The target is regulator of ribonuclease activity B.

Target sequence: MKDQILLAQQDTQTIIEELLDDGSDPHALYLIEHHISSENFDNLEKVAVEAYKLGYEATDPDEDVDDAGNVVIGFDIVSEVPLDAELINAQIAQIITLTEQFGVNYDGWGTYYEDGSDELYDENQETETIH

Starting nanobody, numbered sequentially along the chain: QVQLVESGGGLVQAGGTLKLSCAASGSISGFFYMAWYRQAPGKQRELVASITRGGRTNYADSVKGRFTISKDNAENTLYLRMNSLKPEDTAVYYCKAKRYGIGSGRDYWGQGTQVTVSS

Structure prediction before any mutation:
Amino acid sequence: MKDQILLAQQDTQTIIEELLDDGSDPHALYLIEHHISSENFDNLEKVAVEAYKLGYEATDPDEDVDDAGNVVIGFDIVSEVPLDAELINAQIAQIITLTEQFGVNYDGWGTYYEDGSDELYDENQETETIH
Amino acid sequence: QVQLVESGGGLVQAGGTLKLSCAASGSISGFFYMAWYRQAPGKQRELVASITRGGRTNYADSVKGRFTISKDNAENTLYLRMNSLKPEDTAVYYCKAKRYGIGSGRDYWGQGTQVTVSS
């Protein structure tokens, strides 16, 4: 578990740099989507319930194919946050801890370029609480 | 979640032209890049062409000069124009969109469209 978390966290700063190098808005809110999957839907729902208590949302489940070609169910655990490596890394640790507890796969996370429509982020420090 | 749907495949004679489309259910402007892959029977899936968010393109050597990738952000559609088709181009063609991030969870794939080039 600890090694999996550290491996997943090591690239966050590089990804932020990729976004900024491409001209993405450093002040926007970013939709961070952690993808989880399993052959066992009940275990996925348990992860989603615990993530919801922590302030996340979950997308509708869909069919997915794992690295071995098996059909699995997957969905994203989602939040909208500032582009902050410490915050994203805390989410990675939280979500991987849940996936390990319930025996489901952590498939990674993704986000999107933001074009400068940054009116959603306010410098007055009332940051959205994810927890 | 973005869904990708390919179209425009079919049967064509060698030397012919096809234009593939990949329609997205949502905005494509936020992806790190998009690409076309293909898989012939008994072979591994291979990159054909890619286009970054900023418009920079790359092509496999086997298609360079014959194929053109493009996208239209307003239509949320990725294209592949294929000229001078050869029997070796016969494959299922897949659309891919890659988010910024890590792991397989950053990728979206279409279901594929069949291209068959007869001699």
């Amino acid at each position: 578990m600890k090694d999996q978390i550290l491996l997943a966290q090591q690239d966050t700063q590089t990804i932020i740099e990729e976004l900024l190098d491409d001209g993405s808005d450093p002040h926007a809110l970013y939709l961070i989507e952690h993808h989880i999957s399993s052959e066992n839907f009940d275990n996925l729902e348990k992860v989603a319930v615990e993530a919801y208590k922590l302030g996340y949302e979950a997308t509708d489940p869909d069919e997915d194919v794992d690295d071995a070609g098996n059909v699995v169910i997957g969905f994203d655990i989602v939040s909208e946050v500032p582009l902050d490596a410490e915050l994203i890394n805390a989410q990675i640790a939280q979500i991987i801890t849940l996936t390990e507890q319930f025996g489901v796969n952590y498939d990674g996370w993704g986000t999107y370029y933001e074009d400068g429509s940054d009116e959603l982020y306010d410098e007055n420090q009332e940051t959205e609480t994810i927890h | 979640q973005v869904q990708l749907v390919e179209s425009g495949g079919g049967l064509v004679q060698a030397g012919g032209t096809l234009k593939l489309s990949c329609a997205a259910s949502g905005s494509i402007s936020g992806f790190f890049y998009m690409a076309w892959y293909r898989q012939a029977p008994g072979k591994q899936r291979e990159l054909v062409a890619s286009i970054t968010r900023g418009g920079r393109t790359n092509y496999a050597d086997s298609v360079k000069g014959r194929f053109t990738i493009s996208k239209d952000n307003a239509e949320n559609t990725l294209y592949l124009r294929m000229n001078s088709l050869k029997p070796e181009d016969t494959a299922v063609y897949y659309c891919k969109a890659k988010r910024y991030g890590i792991g397989s969870g950053r990728d979206y794939w279409g279901q594929g469209t069949q291209v068959t080039v007869s001699s």

All structures and outcomes described here come from computation, and none has been measured in the laboratory.

## Arg53 to Leu and Tyr100 to Phe

The first candidate alters two residues of the starting template. Arg53, in CDR2, hydrogen-bonds to the backbone of the target's Asp22 and rests against Tyr113. Tyr100, in CDR3, lies against the target's Glu18, Leu19, Asp22, Thr111 and Tyr113, hydrogen-bonding to Asp22 and pairing backbones with Thr111.

With leucine and phenylalanine in their places, the binder is predicted to be a far weaker hit than the template. No reliable binding mode emerges. Both replacements remove a hydrogen-bonding group near Asp22, but their effects cannot be separated.

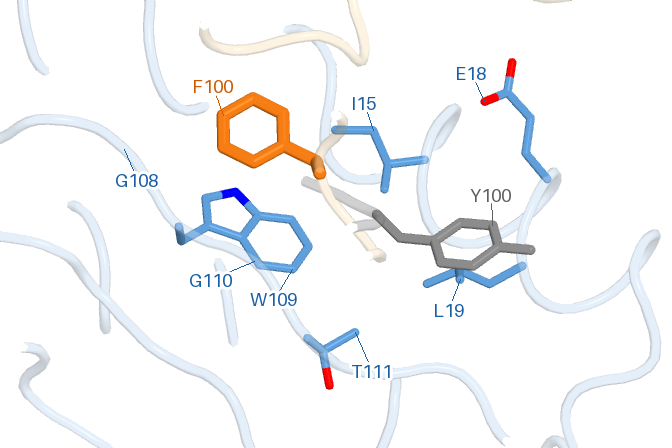
Tyr100 to Phe, with the old side chain in gray, the new in orange, and target residues including Ile15, Glu18, Leu19 and Thr111 in blue. Each close-up shows one of several predicted models, with close polar atoms joined by dashes; a bond that most other predictions lack is treated as absent in the text.

## Tyr100 to Arg

Here arginine alone replaces the tyrosine that spans the target's helix at Asp22 and strand at Thr111. The replacement pushes predicted binding sharply downward, leaving the binder's position uncertain. A positive charge might seem suited to Glu18 and Asp22, but it apparently cannot substitute for the phenolic ring.

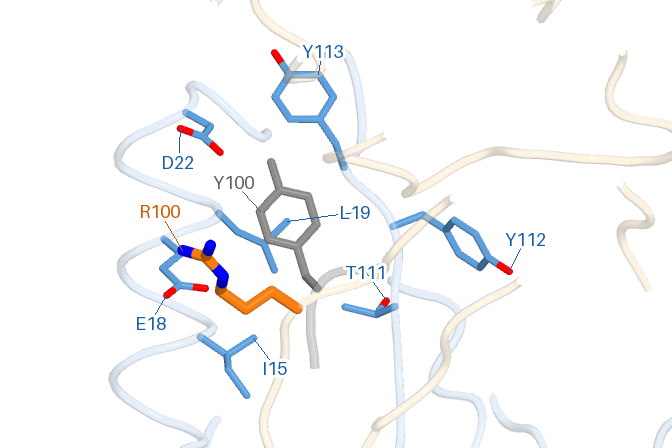
Tyr100 to Arg, laid onto the template's pose near the target's Glu18, Leu19, Asp22 and Tyr113.

## Tyr100 to Arg and Ser104 to Gly

The same arginine is combined with glycine at CDR3 position 104, where serine pairs its backbone with the target's Asp107. The combination is predicted to be highly unfavorable for binding, and its placement is unresolved. Arginine alone has this effect, so little can be learned about the glycine.

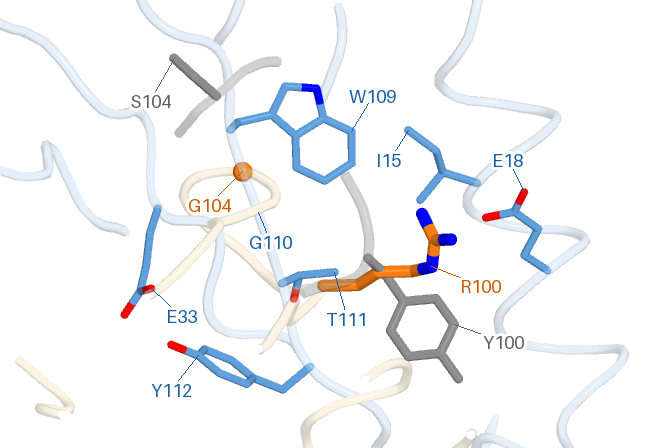
Tyr100 to Arg and Ser104 to Gly, laid onto the template's pose near the target's Glu18, Trp109 and Thr111.

## Arg99 to Trp

The CDR3 residue Arg99 forms salt bridges with the target's Glu33 and Asp76 and lies across Gly110 and Tyr112. In this model, tryptophan appears to leave the binder much worse at binding the target. No dependable complex results, probably because a bulky neutral ring cannot balance the acidic groups.

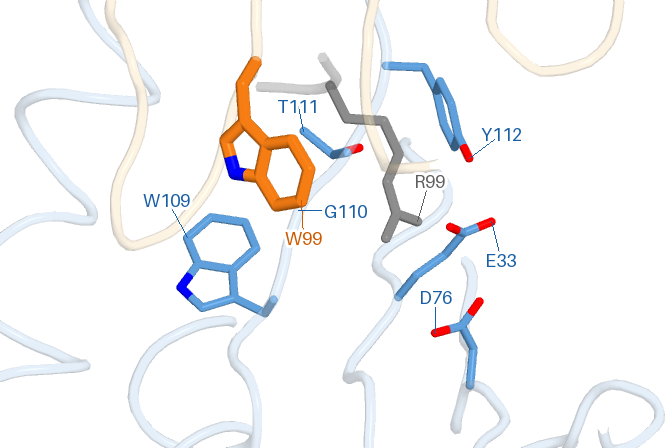
Arg99 to Trp beside the target's Glu33, Asp76, Gly110 and Tyr112.

## Ser29 to Phe and Arg106 to Phe

Two peripheral residues become phenylalanine: Ser29 in CDR1, which grazes the target's Tyr113, and Arg106 in CDR3, which grazes Trp109. Once these are introduced, the predicted interaction weakens greatly.

Phe29 now leans on the target's Tyr113, and Phe106 covers Glu33, His35 and Gly108 through Gly110. However, the binder loses Gly30's backbone bond to Tyr113, Phe31's contact with Tyr112 and Arg99's salt bridge to Asp76. The new rings may gain contact by displacing better-placed neighbors.

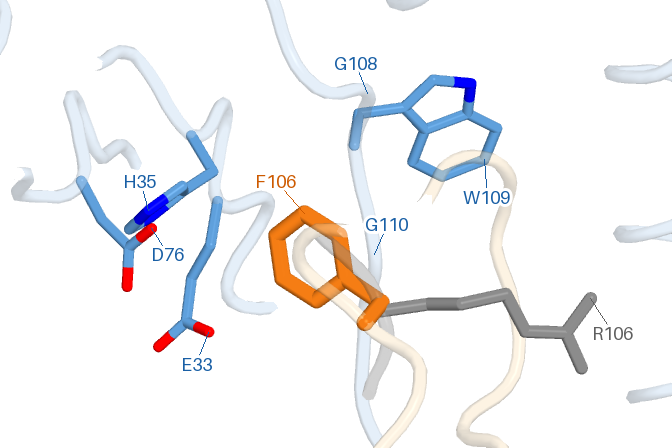
Arg106 to Phe against the target's Glu33, His35 and Trp109.

## Arg99 to Leu and Tyr100 to His

This candidate replaces both the arginine that bridges the target's Glu33 and Asp76 and the tyrosine bonded to Asp22. It is expected to be a much weaker hit than the template, and has no well-defined pose. Leucine lacks the charge and histidine lacks tyrosine's reach, so either could be responsible.

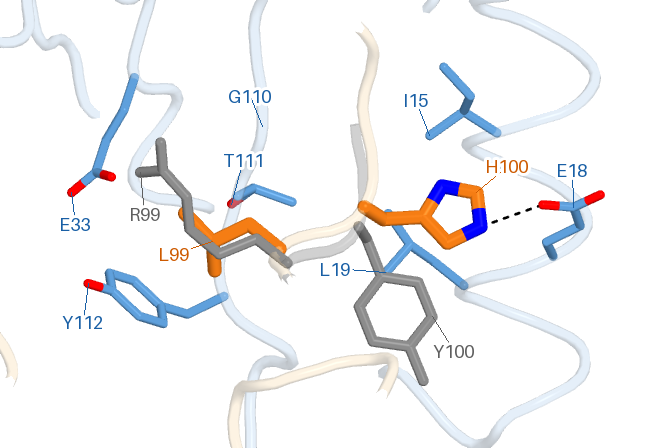
Arg99 to Leu and Tyr100 to His near the target's Glu18, Leu19, Glu33 and Tyr112.

## Phe31 to Asn and Ile102 to Leu

Phe31, in CDR1, rests on the target's Tyr112. Ile102, in CDR3, touches the target's Ala8, Gly108 and Trp109 and pairs backbones with Trp109. Together, asparagine and leucine drive computed binding steeply downward, and the binder cannot be placed with certainty. The lost aromatic contact or the altered branching at 102 might explain this.

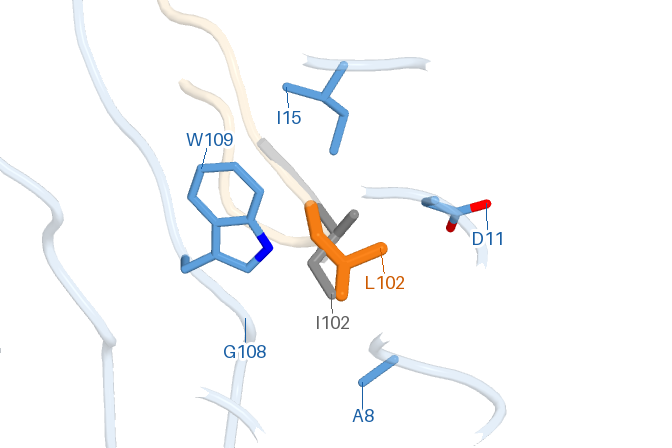
Ile102 to Leu near the target's Ala8, Asp11, Ile15 and Trp109.

## Tyr100 to Gln

Glutamine takes the place of the tyrosine lying between the target's Leu19, Asp22 and Tyr113. It is predicted to be strongly unfavorable for binding, with no convincing docked structure. Since glutamine can donate hydrogen bonds, polarity alone seems insufficient here.

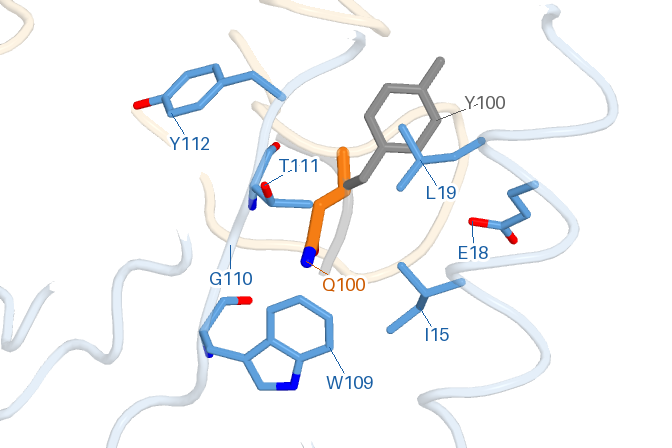
Tyr100 to Gln, laid onto the template's pose near the target's Ile15, Glu18, Leu19 and Thr111.

## Tyr100 to Leu and Arg106 to Leu

Leucine replaces both Tyr100, with its broad contacts around the target's Asp22, and Arg106, which only brushes Trp109. The modelled binder appears far worse at binding the target, and its orientation is undetermined. The tyrosine is the likelier cause, given its other replacements, although this candidate does not isolate it.

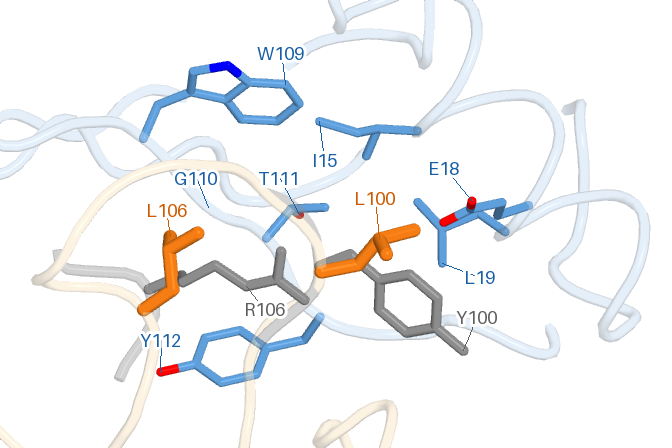
Tyr100 to Leu and Arg106 to Leu near the target's Glu18, Leu19, Trp109 and Thr111.

## Ser29 to Gly and Arg99 to Gly

Glycine replaces Ser29, at the edge of the target's Tyr113, and Arg99, the partner of Glu33 and Asp76. With both introduced, the computed interaction weakens considerably.

Gly29 still skims the target's Tyr113, while Gly99 has only slight contact with Thr111. The binder's Val2 now meets Tyr112 and its Arg106 meets Trp109 and Gly110, but Gly105 loses its backbone bond to Asp107. The new contacts presumably cannot repay the missing salt bridges.

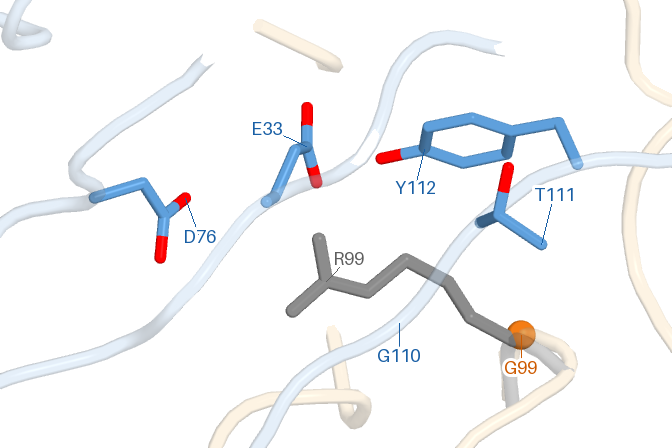
Arg99 to Gly beside the target's Glu33, Asp76 and Thr111.

## Tyr100 to Arg and Tyr108 to Ser

Arginine again replaces the tyrosine at the target's Asp22, while serine replaces the binder's Tyr108, a CDR3 residue hydrogen-bonded to the target's Tyr112. This binder is predicted to be a far weaker hit than the template, with no trustworthy pose. Serine is probably too short to keep that bond, but the arginine masks any cost.

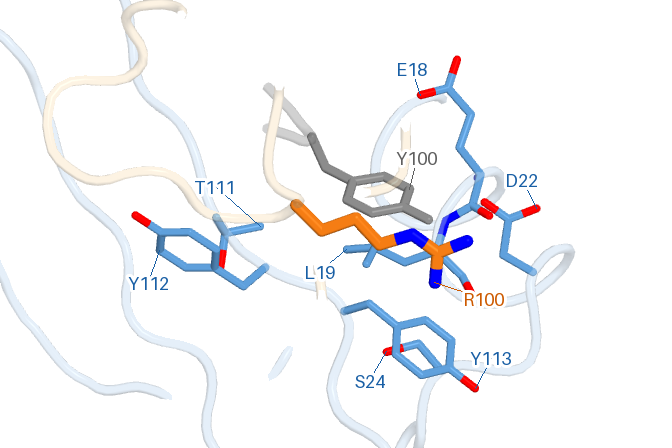
Tyr100 to Arg, laid onto the template's pose near the target's Glu18, Asp22 and Tyr113.

## Arg53 to Tyr

Arg53, which contacts the target's Tyr113 and the Asp22 backbone, becomes tyrosine. This pushes predicted binding a long way downward.

Tyr53 keeps the Tyr113 contact but not the hydrogen bond. The binder's Phe31 and Tyr108 also lose their hold on the target's Tyr112, and Gly105 its bond to Asp107. The rigid ring may shift the whole binder slightly.

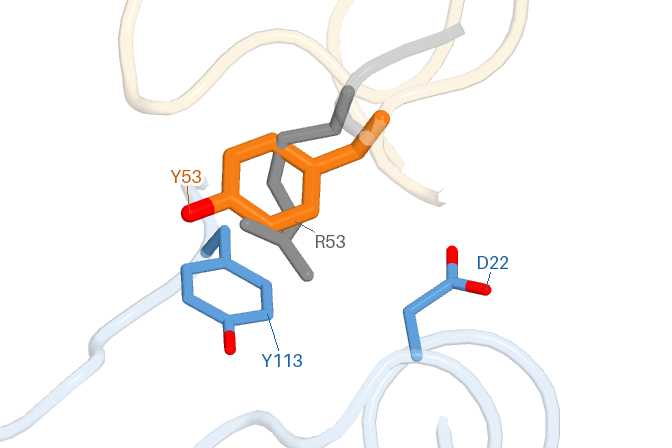
Arg53 to Tyr beside the target's Asp22 and Tyr113.

## Arg99 to Lys

Lysine replaces the arginine that pairs with the target's Glu33 and Asp76 and lies over Gly110 and Tyr112. The replacement is predicted to be favorable for binding, and this candidate becomes the template.

Lys99 retains the Glu33 salt bridge and the Gly110 and Tyr112 contacts, but gives up Asp76. Set beside tryptophan, leucine and glycine, it suggests that a positive charge reaching Glu33 is what matters. The contacts do not explain its advantage over arginine.

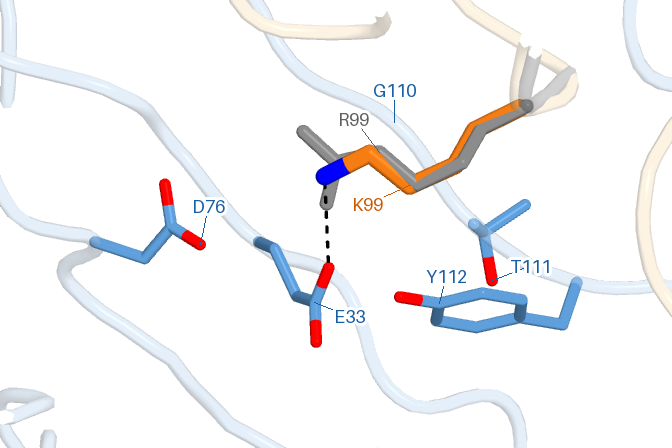
Arg99 to Lys beside the target's Glu33, Asp76, Gly110 and Tyr112.

## Tyr100 to Lys and Ile102 to Thr

In the Lys99 template, Tyr100 still bonds to the target's Asp22 and Thr111, and Ile102 sits against Ala8, Gly108 and Trp109. In this model, lysine and threonine appear to leave the binder much worse at binding.

The binder adopts a different pose. Lys100 forms a salt bridge with the target's Asp22 and touches Tyr113, while Thr102 merely grazes Tyr112. Neither keeps its backbone pairing, a loss that the salt bridge seems unable to offset.

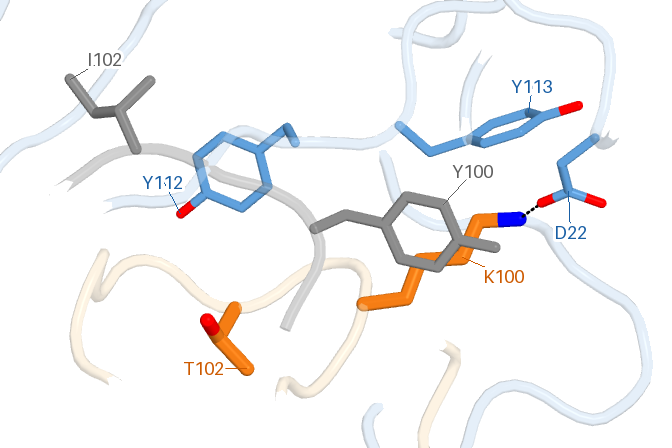
Tyr100 to Lys and Ile102 to Thr, with the old binder laid onto the new pose near the target's Asp22, Tyr112 and Tyr113.

## Tyr100 to Ile

Isoleucine replaces the tyrosine that contacts the target's Glu18, Leu19, Asp22, Thr111 and Tyr113. Once it is introduced, the predicted interaction weakens severely, and no clear binding mode remains. Hydrophobicity alone thus seems no more adequate than charge or polarity; the site probably needs both ring and hydroxyl.

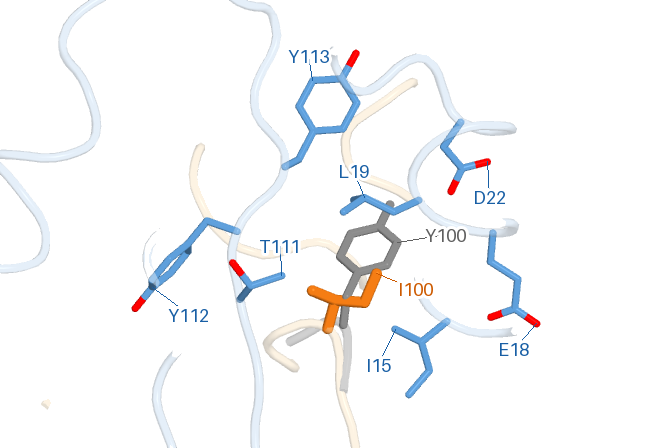
Tyr100 to Ile near the target's Glu18, Leu19, Asp22 and Tyr113.

## Ile102 to Tyr and Ser104 to Glu

Ile102 and Ser104 pair backbones with the target's Trp109 and Asp107, respectively, and Ile102 also touches Ala8 and Gly108. With tyrosine and glutamate, the binder is predicted to be a hit comparable to the template, which is retained.

Both backbone bonds survive. Tyr102 adds contact with the target's Leu7, whereas Glu104 approaches the like-charged Asp67. A gain and a repulsion may cancel, or both may be minor.

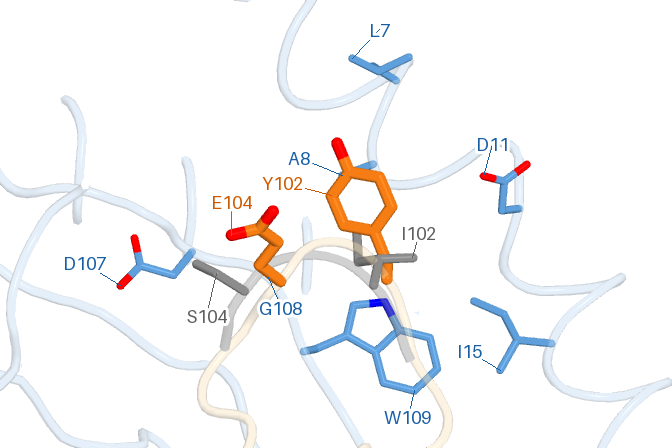
Ile102 to Tyr and Ser104 to Glu near the target's Leu7, Ala8, Asp107 and Trp109.

## Tyr33 to Ser and Ile102 to Val

The binder's Tyr33, in CDR1, has no consistent target contact, while Ile102 adjoins the target's Ala8, Gly108 and Trp109. Serine and valine together push predicted binding upward, and both pass into the template.

Ser33 likewise makes no consistent contact. Val102 keeps its contact and backbone bond with the target's Trp109 but exchanges Ala8 and Gly108 for Asp11 and Ile15. The binder's Tyr108 also gains a hydrogen bond to the target's Glu33. Valine may sit more snugly against the helix, though an indirect effect of the serine is possible.

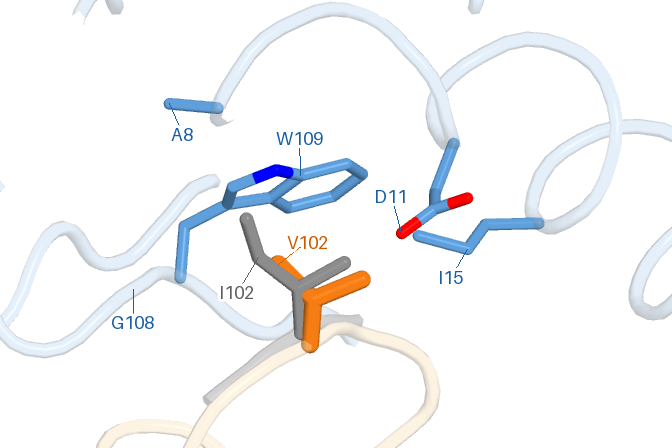
Ile102 to Val near the target's Asp11, Ile15 and Trp109.

## Phe32 to Ile and Arg106 to Ile

Isoleucine replaces Phe32 in CDR1, which lightly touches the target's Glu18 and Asp22, and Arg106, which lightly touches Trp109. The pair is predicted to be favorable for binding and is carried forward.

Both isoleucines stay peripheral, with Ile106 also brushing the target's Gly110. The binder's Lys99 loses contact with Gly110, and its Tyr108 loses the bond to Glu33. These contacts do not account for the gain; an effect on loop shape is conceivable.

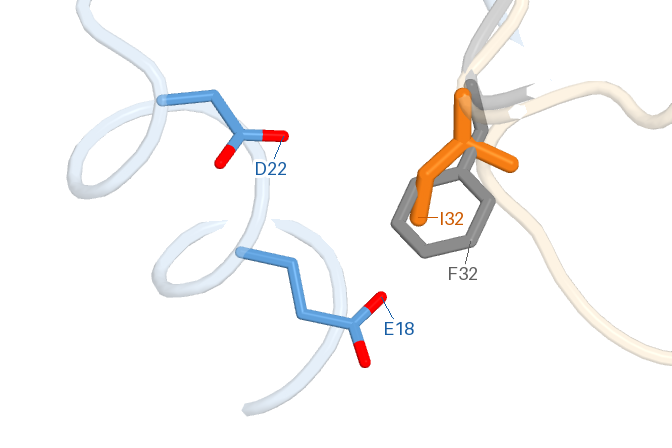
Phe32 to Ile beside the target's Glu18 and Asp22.

## The resulting design

The best design carries Phe32 to Ile, Tyr33 to Ser, Arg99 to Lys, Ile102 to Val and Arg106 to Ile. Its interface is modelled with confidence, and it is predicted to bind far better than the starting nanobody.

Final sequence: QVQLVESGGGLVQAGGTLKLSCAASGSISGFISMAWYRQAPGKQRELVASITRGGRTNYADSVKGRFTISKDNAENTLYLRMNSLKPEDTAVYYCKAKKYGVGSGIDYWGQGTQVTVSS

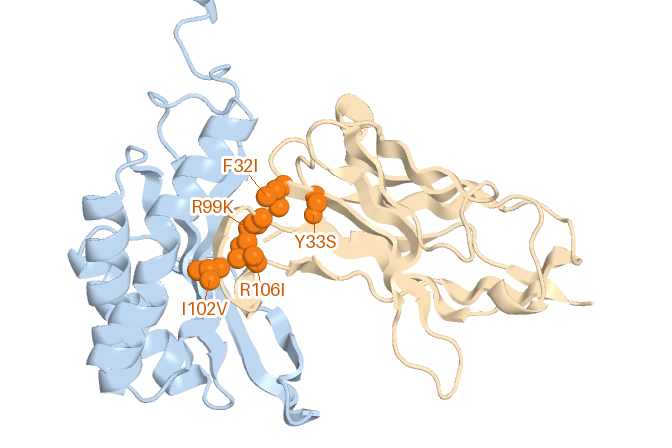
The final complex, with the target in pale blue, the binder in pale orange and side chains that differ from the start as orange spheres.

The predictions favor a binder whose backbone pairs with the target's strand from Asp107 to Tyr113: Ser104 and Gly105 with Asp107, Val102 with Trp109, Tyr100 with Thr111, and Gly30 with Tyr113. Position 100 calls for tyrosine, which also reaches the target's helix and bonds to Asp22. Position 99 calls for a positive charge facing the target's Glu33, preferably lysine. Position 53 favors arginine, which in the final model both touches and hydrogen-bonds to the target's Tyr113.

At 102, the best design places valine against the target's Asp11 and Ile15, although isoleucine and tyrosine also fit. It keeps Phe31 and Tyr108 at the target's Tyr112, neither having been replaced alone, and its framework Gln1 bonds to the target's Thr59 and Asp60.

The predictions argue against replacing Tyr100, neutralizing position 99, or putting aromatic rings at 53 or at 29 and 106 together. They favor preserving the strand pairing and its anchoring side chains while making modest replacements around them.